# Designing a minibinder for a phosphopantetheine-binding protein

The starting design was an 88-residue helical minibinder directed at a phosphopantetheine-binding protein from Actinomycetes. All structures and effects described here were computed, not measured in experiments.

Target sequence: MTTSNAPASNSPASDAPASGDDRFAGLAALVVEVKPGLGDLTLTPEQSLVDDLGLDSLDLLQLARKINRKLGGDFDLDAWNEQADTHRRSLGSVLAAIEPTAV

Starting binder sequence: SNNVVTKRDEENFDIIYRGLKRLYKKDPKKTIRILRALLRAVAGGVPIKAKDKDEKFAFLMRMVAVQFKKHPRRTLRFLKLMLKELLN

Here is the predicted structure of the unmutated complex.
């Protein structure tokens, strides 16, 4: 039983943050810098930047630049977007794309 | 192949289209200049007779949509490059 939350006036009972909360919080803060109207929402890894949060191409470009400048990642927006059929442009997929891979 | 528009191509074009409309509101002259550069790159340019900025933008966006239908992946590639240049 899995539910997606709309922007909520009421919080459900489950509040526990997921593992990796510090990295996700950093990314979510950059999303709000790009689109400040999102500051009133609880952002989750399952939300789509486009379909759920309404970012456009300028927003995505600005986000990619902020990620690379502030988080030190090597985020490739074009490569990430090529896989949109798989990850649906979710916040979590951005985080996964900037995680270091074991060498 | 190049002449088939996929659902993903349509989604990418819509996302870019929304961004261009927002950019046009902020900086109409720069947006028109970049759209003309795109059309020079993908279609060899187009004559524009309209003097009004809104009419020029509407015409240019219609021509971009024509190019997208003909060559969706190539048009999207150039649109992405132009948007990156606009943000520099």
């Amino acid at each position: 039983m899995t539910t997606s939350n709309a922007p909520a006036s009421n919080s459900p009972a489950s509040d526990a943050p997921a593992s990796g909360d510090d990295r996700f919080a950093g990314l979510a803060a950059l999303v709000v810098e790009v689109k400040p109207g999102l500051g009133d929402l609880t952002l989750t890894p399952e939300q789509s930047l486009v379909d759920d949060l309404g970012l456009d191409s300028l927003d995505l470009l600005q986000l990619a630049r902020k990620i690379n400048r502030k988080l030190g990642g090597d985020f490739d927006l074009d490569a990430w977007n090529e896989q949109a059929d798989t990850h649906r442009r979710s916040l979590g997929s951005v985080l996964a794309a900037i995680e270091p891979t074991a060498v | 192949s190049n002449n088939v528009v996929t659902k993903r191509d349509e989604e990418n074009f819509d996302i870019i289209y929304r961004g261009l409309k927002r950019l046009y509101k902020k900086d109409p002259k720069k947006t028109i200049r970049i759209l003309r550069a795109l059309l020079r790159a993908v279609a060899g340019g187009v004559p524009i007779k309209a003097k009004d900025k809104d009419e020029k933008f509407a015409f240019l966006m219609r021509m971009v949509a024509v190019q997208f239908k003909k060559h969706p992946r190539r048009t999207l590639r150039f649109l992405k490059l132009m948007l990156k240049e606009l943000l520099n």

The binder's first helix lay across a largely acidic surface. Its Arg8 paired with target Glu82, Glu11 paired with target Arg89, and Asn12 hydrogen-bonded to target Asn81 and Arg89. Further along, Ile15 rested against target Val50, Asp56 and Ser57, while Arg22 formed salt bridges with Asp56 and Asp59. The binder's fourth helix reached target Leu58, Leu61, Arg65 and Asp78.

Each variant was made from the baseline, the best design so far, and compared with it. All substitutions were in the binder.

## 1. Asn12Glu

With Asn12Glu in place, the target was predicted to be engaged less well than by the baseline. The neutral amide of Asn12 had hydrogen-bonded to target Asn81 and Arg89. Glutamate might seem a natural partner for arginine, but the variant had no reliable docked structure to show what went wrong. Asn12 stayed.

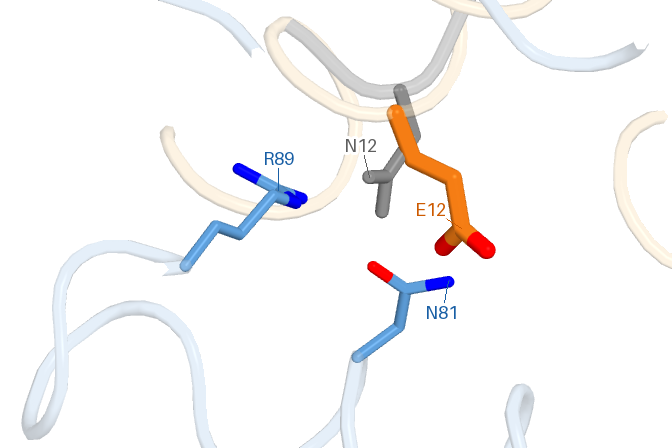
Asn12Glu beside target Asn81 and Arg89, with the old side chain in gray, the new one in orange and target residues in blue. Dashes in these pictures mark polar contacts in a single prediction; some don't hold up in repeat predictions, and the text doesn't count them.

## 2. Ile15Met and Tyr24His

Together, Ile15Met and Tyr24His appeared to boost predicted binding greatly. Both lay in the first helix. Met15 kept isoleucine's contact with target Val50 and its backbone hydrogen bond with Ser57, but packed against Arg89 instead of Asp56 and Ser57. Binder Ile16 gained a backbone hydrogen bond to Ser57, and binder Arg18 settled against Asp56.

Flexible, unbranched methionine may have let the helix seat better, whereas position 24 had no lasting target contact before or after. Neither substitution was tested alone, however, so the credit could not be divided. Both entered the baseline.

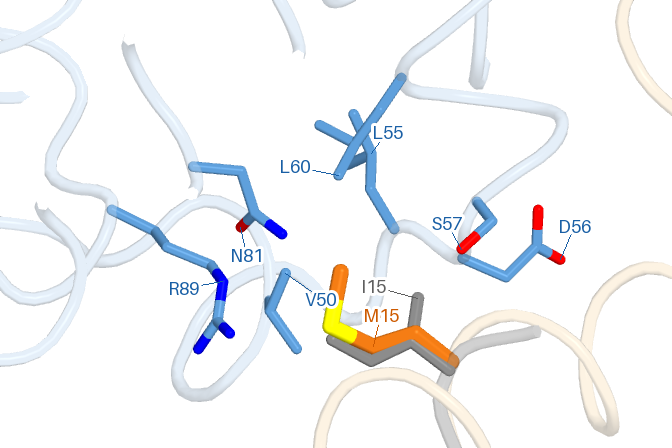
Ile15Met with target Val50, Leu55, Asp56, Ser57, Leu60, Asn81 and Arg89.

## 3. Asn12Glu

On this new baseline, Asn12Glu was expected to weaken the complex. Glu12 kept the hydrogen bond to target Asn81 but lost the one to Arg89, so its charge went unpaired. Binder Arg8 also came close to the like-charged Arg89, and binder Lys80 lost a salt bridge with target Asp78. These poorer electrostatics plausibly explained the result, and Asn12 remained.

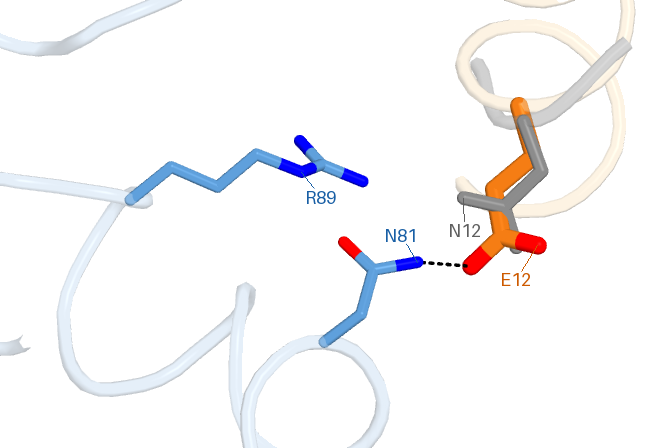
Asn12Glu with target Asn81 and Arg89.

## 4. Arg22Leu and Leu83Arg

Next to the baseline, the variant with Arg22Leu and Leu83Arg was predicted to bind far worse. Leucine could not replace the salt bridges from Arg22 to target Asp56 and Asp59. Meanwhile, position 83 in the fourth helix, which had packed against target Leu61, acquired a charge. Either change could have done harm, and no dependable complex emerged. Both were discarded.

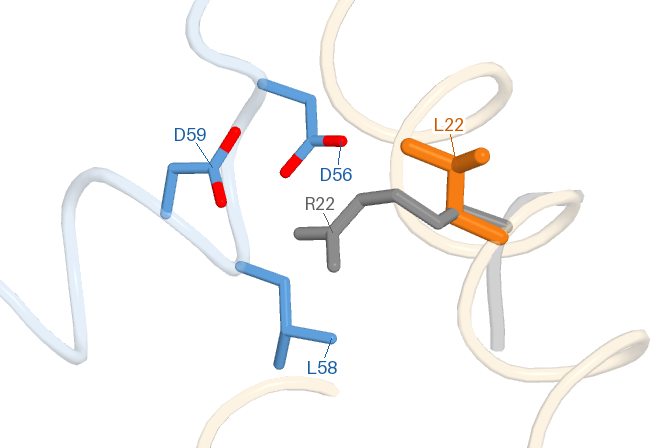
Arg22Leu, laid onto the earlier design's pose, with target Asp56, Leu58 and Asp59.

## 5. Val66Arg

When the binder took on Val66Arg, its predicted engagement with the target was enhanced. Val66, in the third helix, had made no consistent target contact. The longer, positive arginine reached target Asp78 and formed a salt bridge, a likely source of the gain.

The binder also shifted on the target. Its Arg8 moved against target Arg88, and its Glu11 left Asp85 and Arg89 to lie near Asp51. Binder Asn12 lost its hydrogen bond to target Asn81. Despite the new like-charge neighbors, this variant became the baseline.

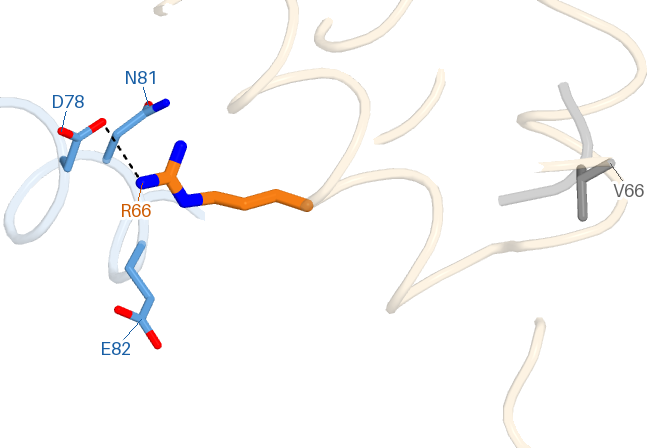
Val66Arg, with the old binder laid onto the new pose, beside target Asp78, Asn81 and Glu82.

## 6. Arg22Met and Phe59Met

With Arg22Met and Phe59Met, the predicted affinity fell steeply. Arg22 had paired with target Asp56 and Asp59 and leaned on Leu58. Phe59, in the third helix, had packed against target Ser57, Leu61 and Leu77. The methionines removed a charge and an aromatic ring at once, and the binder found no convincing placement. Their separate effects were unresolved, and neither was kept.

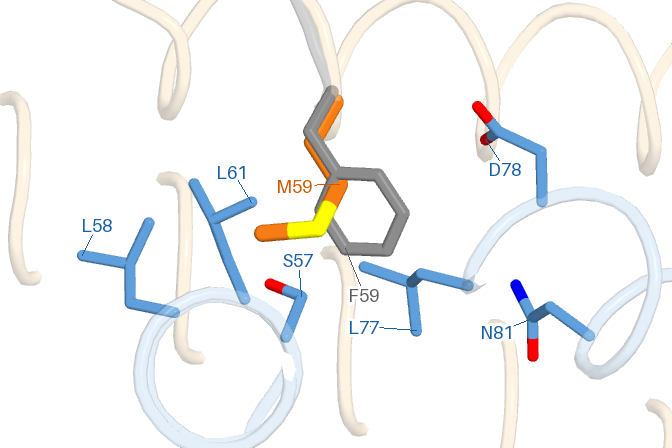
Phe59Met, laid onto the earlier design's pose, with target Ser57, Leu58, Leu61, Leu77, Asp78 and Asn81.

## 7. Arg66Tyr

With Arg66Tyr in place, the modelled binder engaged the target far less well than the baseline did. The salt bridge to target Asp78 vanished, and tyrosine, like valine earlier, found no stable partner. The binder shifted again, returning its Arg8 to target Glu82 and its Glu11 to the vicinity of Asp85. Position 66 therefore seemed to need positive charge as well as reach, and arginine stayed.

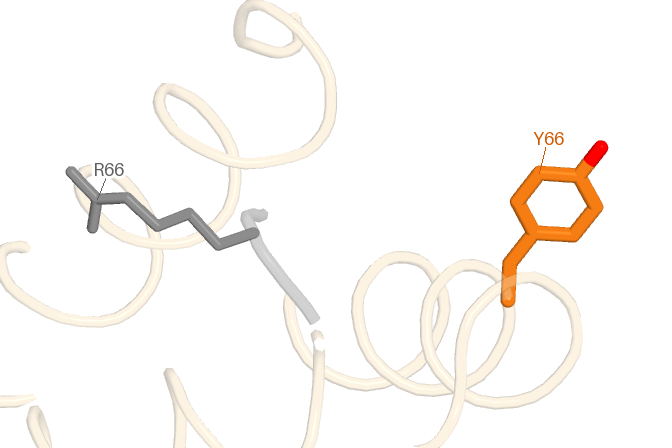
Arg66Tyr, with the old binder laid onto the new pose and no target residue near enough to draw.

## 8. Phe59His

Phe59His appeared to compromise predicted binding severely. Histidine retained a ring, but a smaller and more polar one, where phenylalanine had covered target Ser57, Leu61 and Leu77. No trustworthy complex was obtained. A reasonable inference was that this leucine-rich patch wanted a broad nonpolar face, and Phe59 was retained.

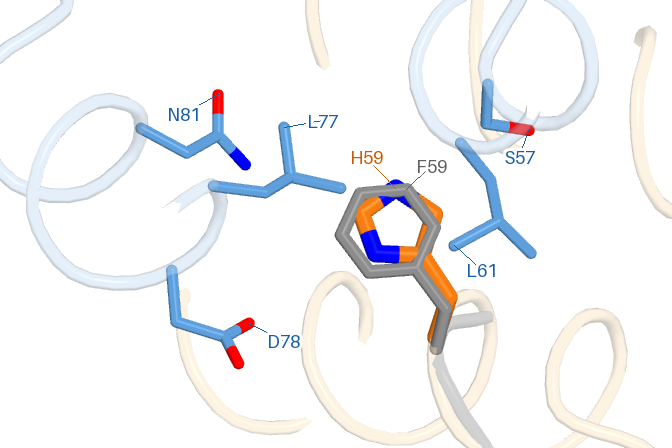
Phe59His, laid onto the earlier design's pose, with target Ser57, Leu61, Leu77, Asp78 and Asn81.

## 9. Leu23Trp

Leu23Trp was expected to weaken the complex greatly. Both side chains packed from the first helix against target Leu58. Elsewhere, binder Met15 gained contact with target Leu60 and binder Arg66 with target Glu82, while the binder's own Leu60 lost touch with target Ser57. The contacts did not account for so large a loss, though the bulky indole may have disturbed the fit. Leu23 stayed.

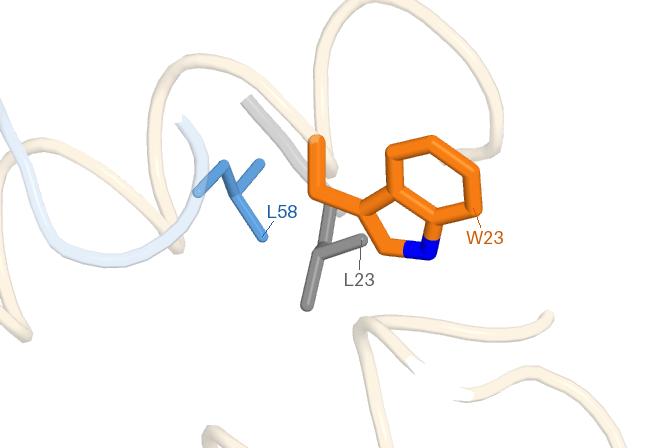
Leu23Trp with target Leu58.

## 10. Arg8Phe

Next to the baseline, the Arg8Phe variant was predicted to bind about equally well. Arg8 had formed a salt bridge with target Asp51 but also pressed against the like-charged Arg88. Phenylalanine gave up both interactions and packed against target Ala84 and Asp85, while binder Arg66 gained contact with Glu82. Gains and losses apparently balanced, and the baseline kept Arg8.

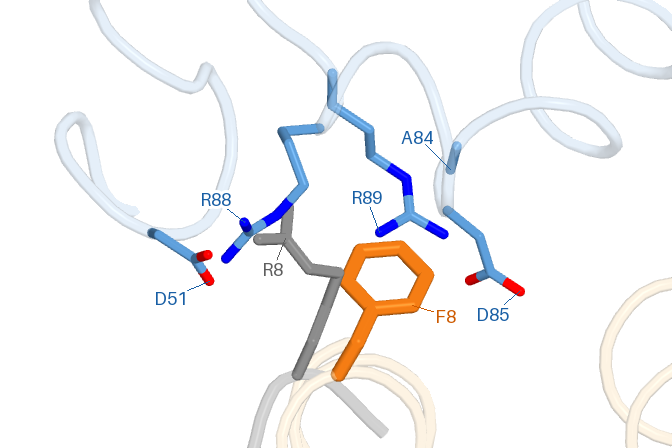
Arg8Phe with target Asp51, Ala84, Asp85, Arg88 and Arg89.

## 11. Arg22Lys

When the binder took on Arg22Lys, its predicted engagement was essentially preserved. Lysine reproduced the salt bridges with target Asp56 and Asp59 and the packing against Asp56 and Leu58. A long chain with a positive tip seemed sufficient, even without arginine's guanidinium group. With no clear gain, Arg22 remained.

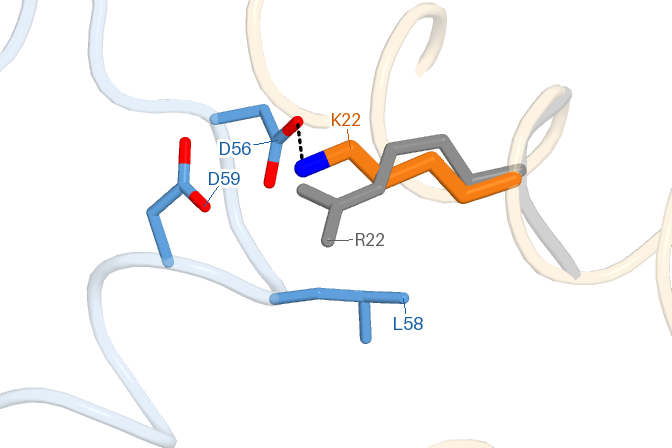
Arg22Lys with target Asp56, Leu58 and Asp59.

## 12. Arg22Asn

With Arg22Asn, the computed affinity dropped sharply. Short, neutral asparagine hydrogen-bonded to target Asp56, but the salt bridges and the packing against Leu58 were gone. Read alongside lysine and the earlier paired substitutions, this suggested that the site needed charge and length, and that polarity alone was inadequate. Arg22 was kept.

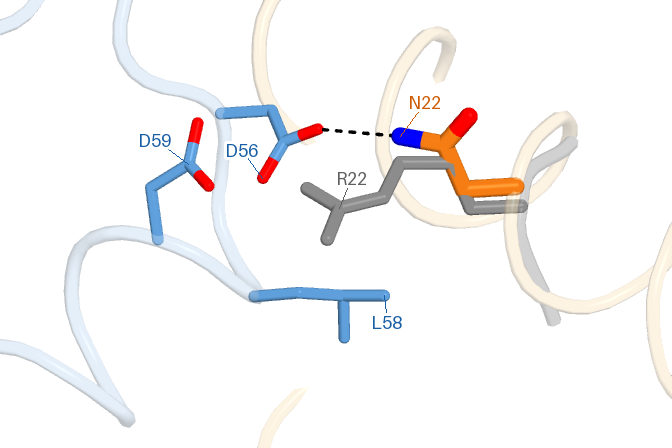
Arg22Asn with target Asp56, Leu58 and Asp59.

## 13. Glu55Lys

With Glu55Lys in place, predicted engagement was poorer than in the baseline. Glu55, in the third helix, had packed against target Leu61 and Arg65 and formed a salt bridge with the latter. Lysine only grazed Leu61. Although much of the target surface was acidic, this position faced a positive residue, which probably explained the cost of reversing its charge. Glu55 stayed.

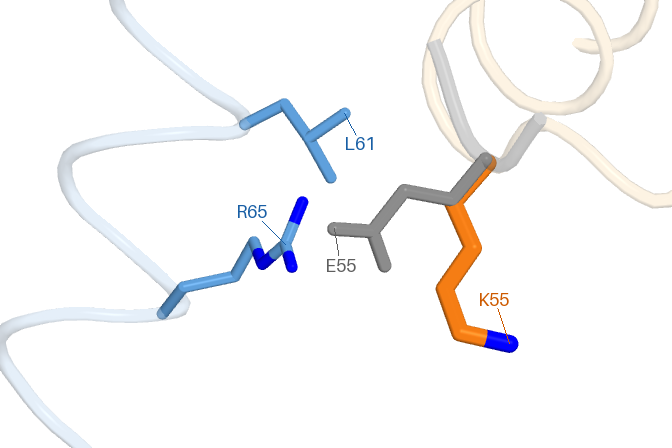
Glu55Lys with target Leu61 and Arg65.

## 14. Asn12Glu

Tried on the baseline carrying Arg66, Asn12Glu appeared to boost predicted binding. Here Asn12 had hydrogen-bonded only to target Arg89. Glutamate turned that into a salt bridge and also hydrogen-bonded to Asn81. Binder Thr6 gained a hydrogen bond to target Asp85, and binder Lys7 a salt bridge with Asp51. In exchange, binder Met15 left target Arg89 and binder Leu60 left target Leu58.

The same substitution had been unfavorable twice before. The shift that accompanied Val66Arg had probably placed the carboxylate where it could pair with Arg89, illustrating how a substitution's value can depend on the rest of the design. Glu12 joined the baseline.

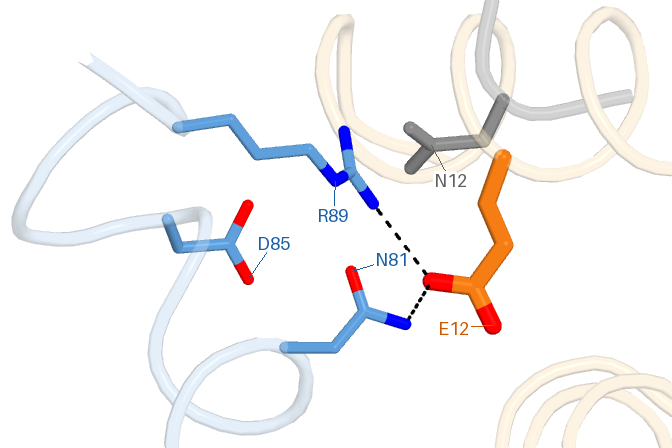
Asn12Glu with target Asn81, Asp85 and Arg89.

## 15. Lys56Arg

Lys56Arg was expected to weaken the complex substantially. Lys56, in the third helix, had packed against target Leu58 and Leu61, presumably through its hydrocarbon stem. Arginine kept the charge, but its broad head may have fitted poorly there. Without a credible docked structure, that explanation remained tentative. Lys56 was retained.

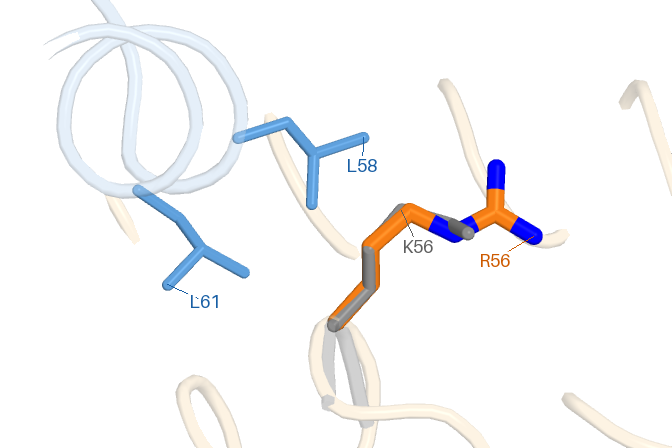
Lys56Arg, laid onto the earlier design's pose, with target Leu58 and Leu61.

## 16. Leu23Phe

Next to the baseline, the Leu23Phe variant was predicted to bind worse. Phenylalanine still packed against target Leu58, so the contacts offered no explanation. Taken with the tryptophan result, it suggested that aromatic bulk suited this spot less well than leucine, which stayed.

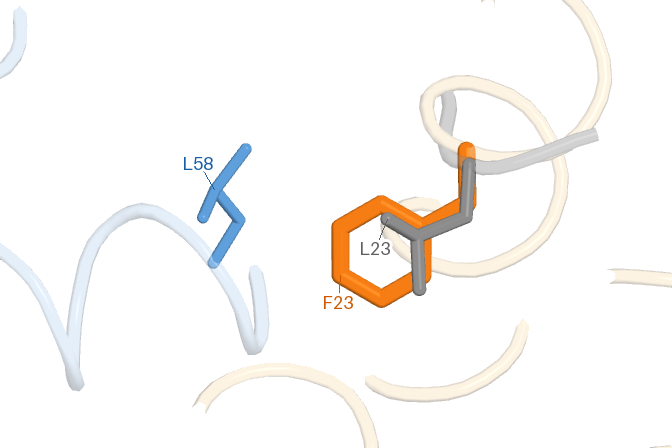
Leu23Phe with target Leu58.

## 17. Glu12Ile

When the binder took on Glu12Ile, its predicted engagement was badly impaired. Nonpolar isoleucine could supply neither the hydrogen bond to target Asn81 nor the salt bridge with Arg89, and no well-defined complex resulted. This polar site seemed to require a polar partner, and Glu12 was kept.

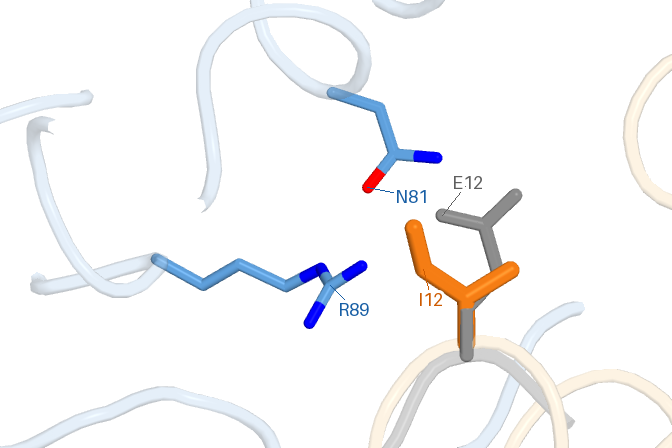
Glu12Ile, laid onto the earlier design's pose, with target Asn81 and Arg89.

## The resulting design

The best design was variant 14, carrying Asn12Glu, Ile15Met, Tyr24His and Val66Arg. It was predicted to bind far better than the starting design, and its interface was modelled with confidence.

Final binder sequence: SNNVVTKRDEEEFDMIYRGLKRLHKKDPKKTIRILRALLRAVAGGVPIKAKDKDEKFAFLMRMVARQFKKHPRRTLRFLKLMLKELLN

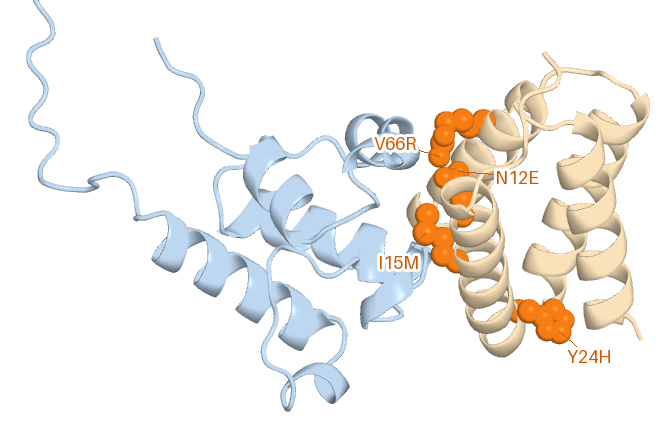
The whole final complex, with the target in pale blue, the binder in pale orange and side chains that differ from the start as orange spheres.

## What this target wanted from a binder

The predictions favored an interface carried by the binder's first and third helices, with charges matched locally. Position 22 needed a long positive side chain, arginine or lysine, for target Asp56 and Asp59. Position 66 favored arginine near the acidic Asp78 and Glu82, although in the final model it packed against Glu82 while binder Arg62 bridged to Asp78. Glutamate was preferred over lysine at position 55, near target Leu61 and Arg65. It also suited position 12, facing target Asn81 and Arg89, but only in the background containing Arg66.

For nonpolar packing, the predictions favored Phe59 against target Leu61 and Leu77, Leu23 against Leu58, and Lys56 against Leu58 and Leu61. Met15 fitted against target Val50, Asp56 and Leu60, though its benefit was never separated from that of His24. Position 8 tolerated either arginine or phenylalanine.

The changes to avoid, on these predictions, were removing the positive charge at 22 or 66, reversing the charge at 55, and placing isoleucine at 12, aromatic rings at 23, histidine at 59 or arginine at 56.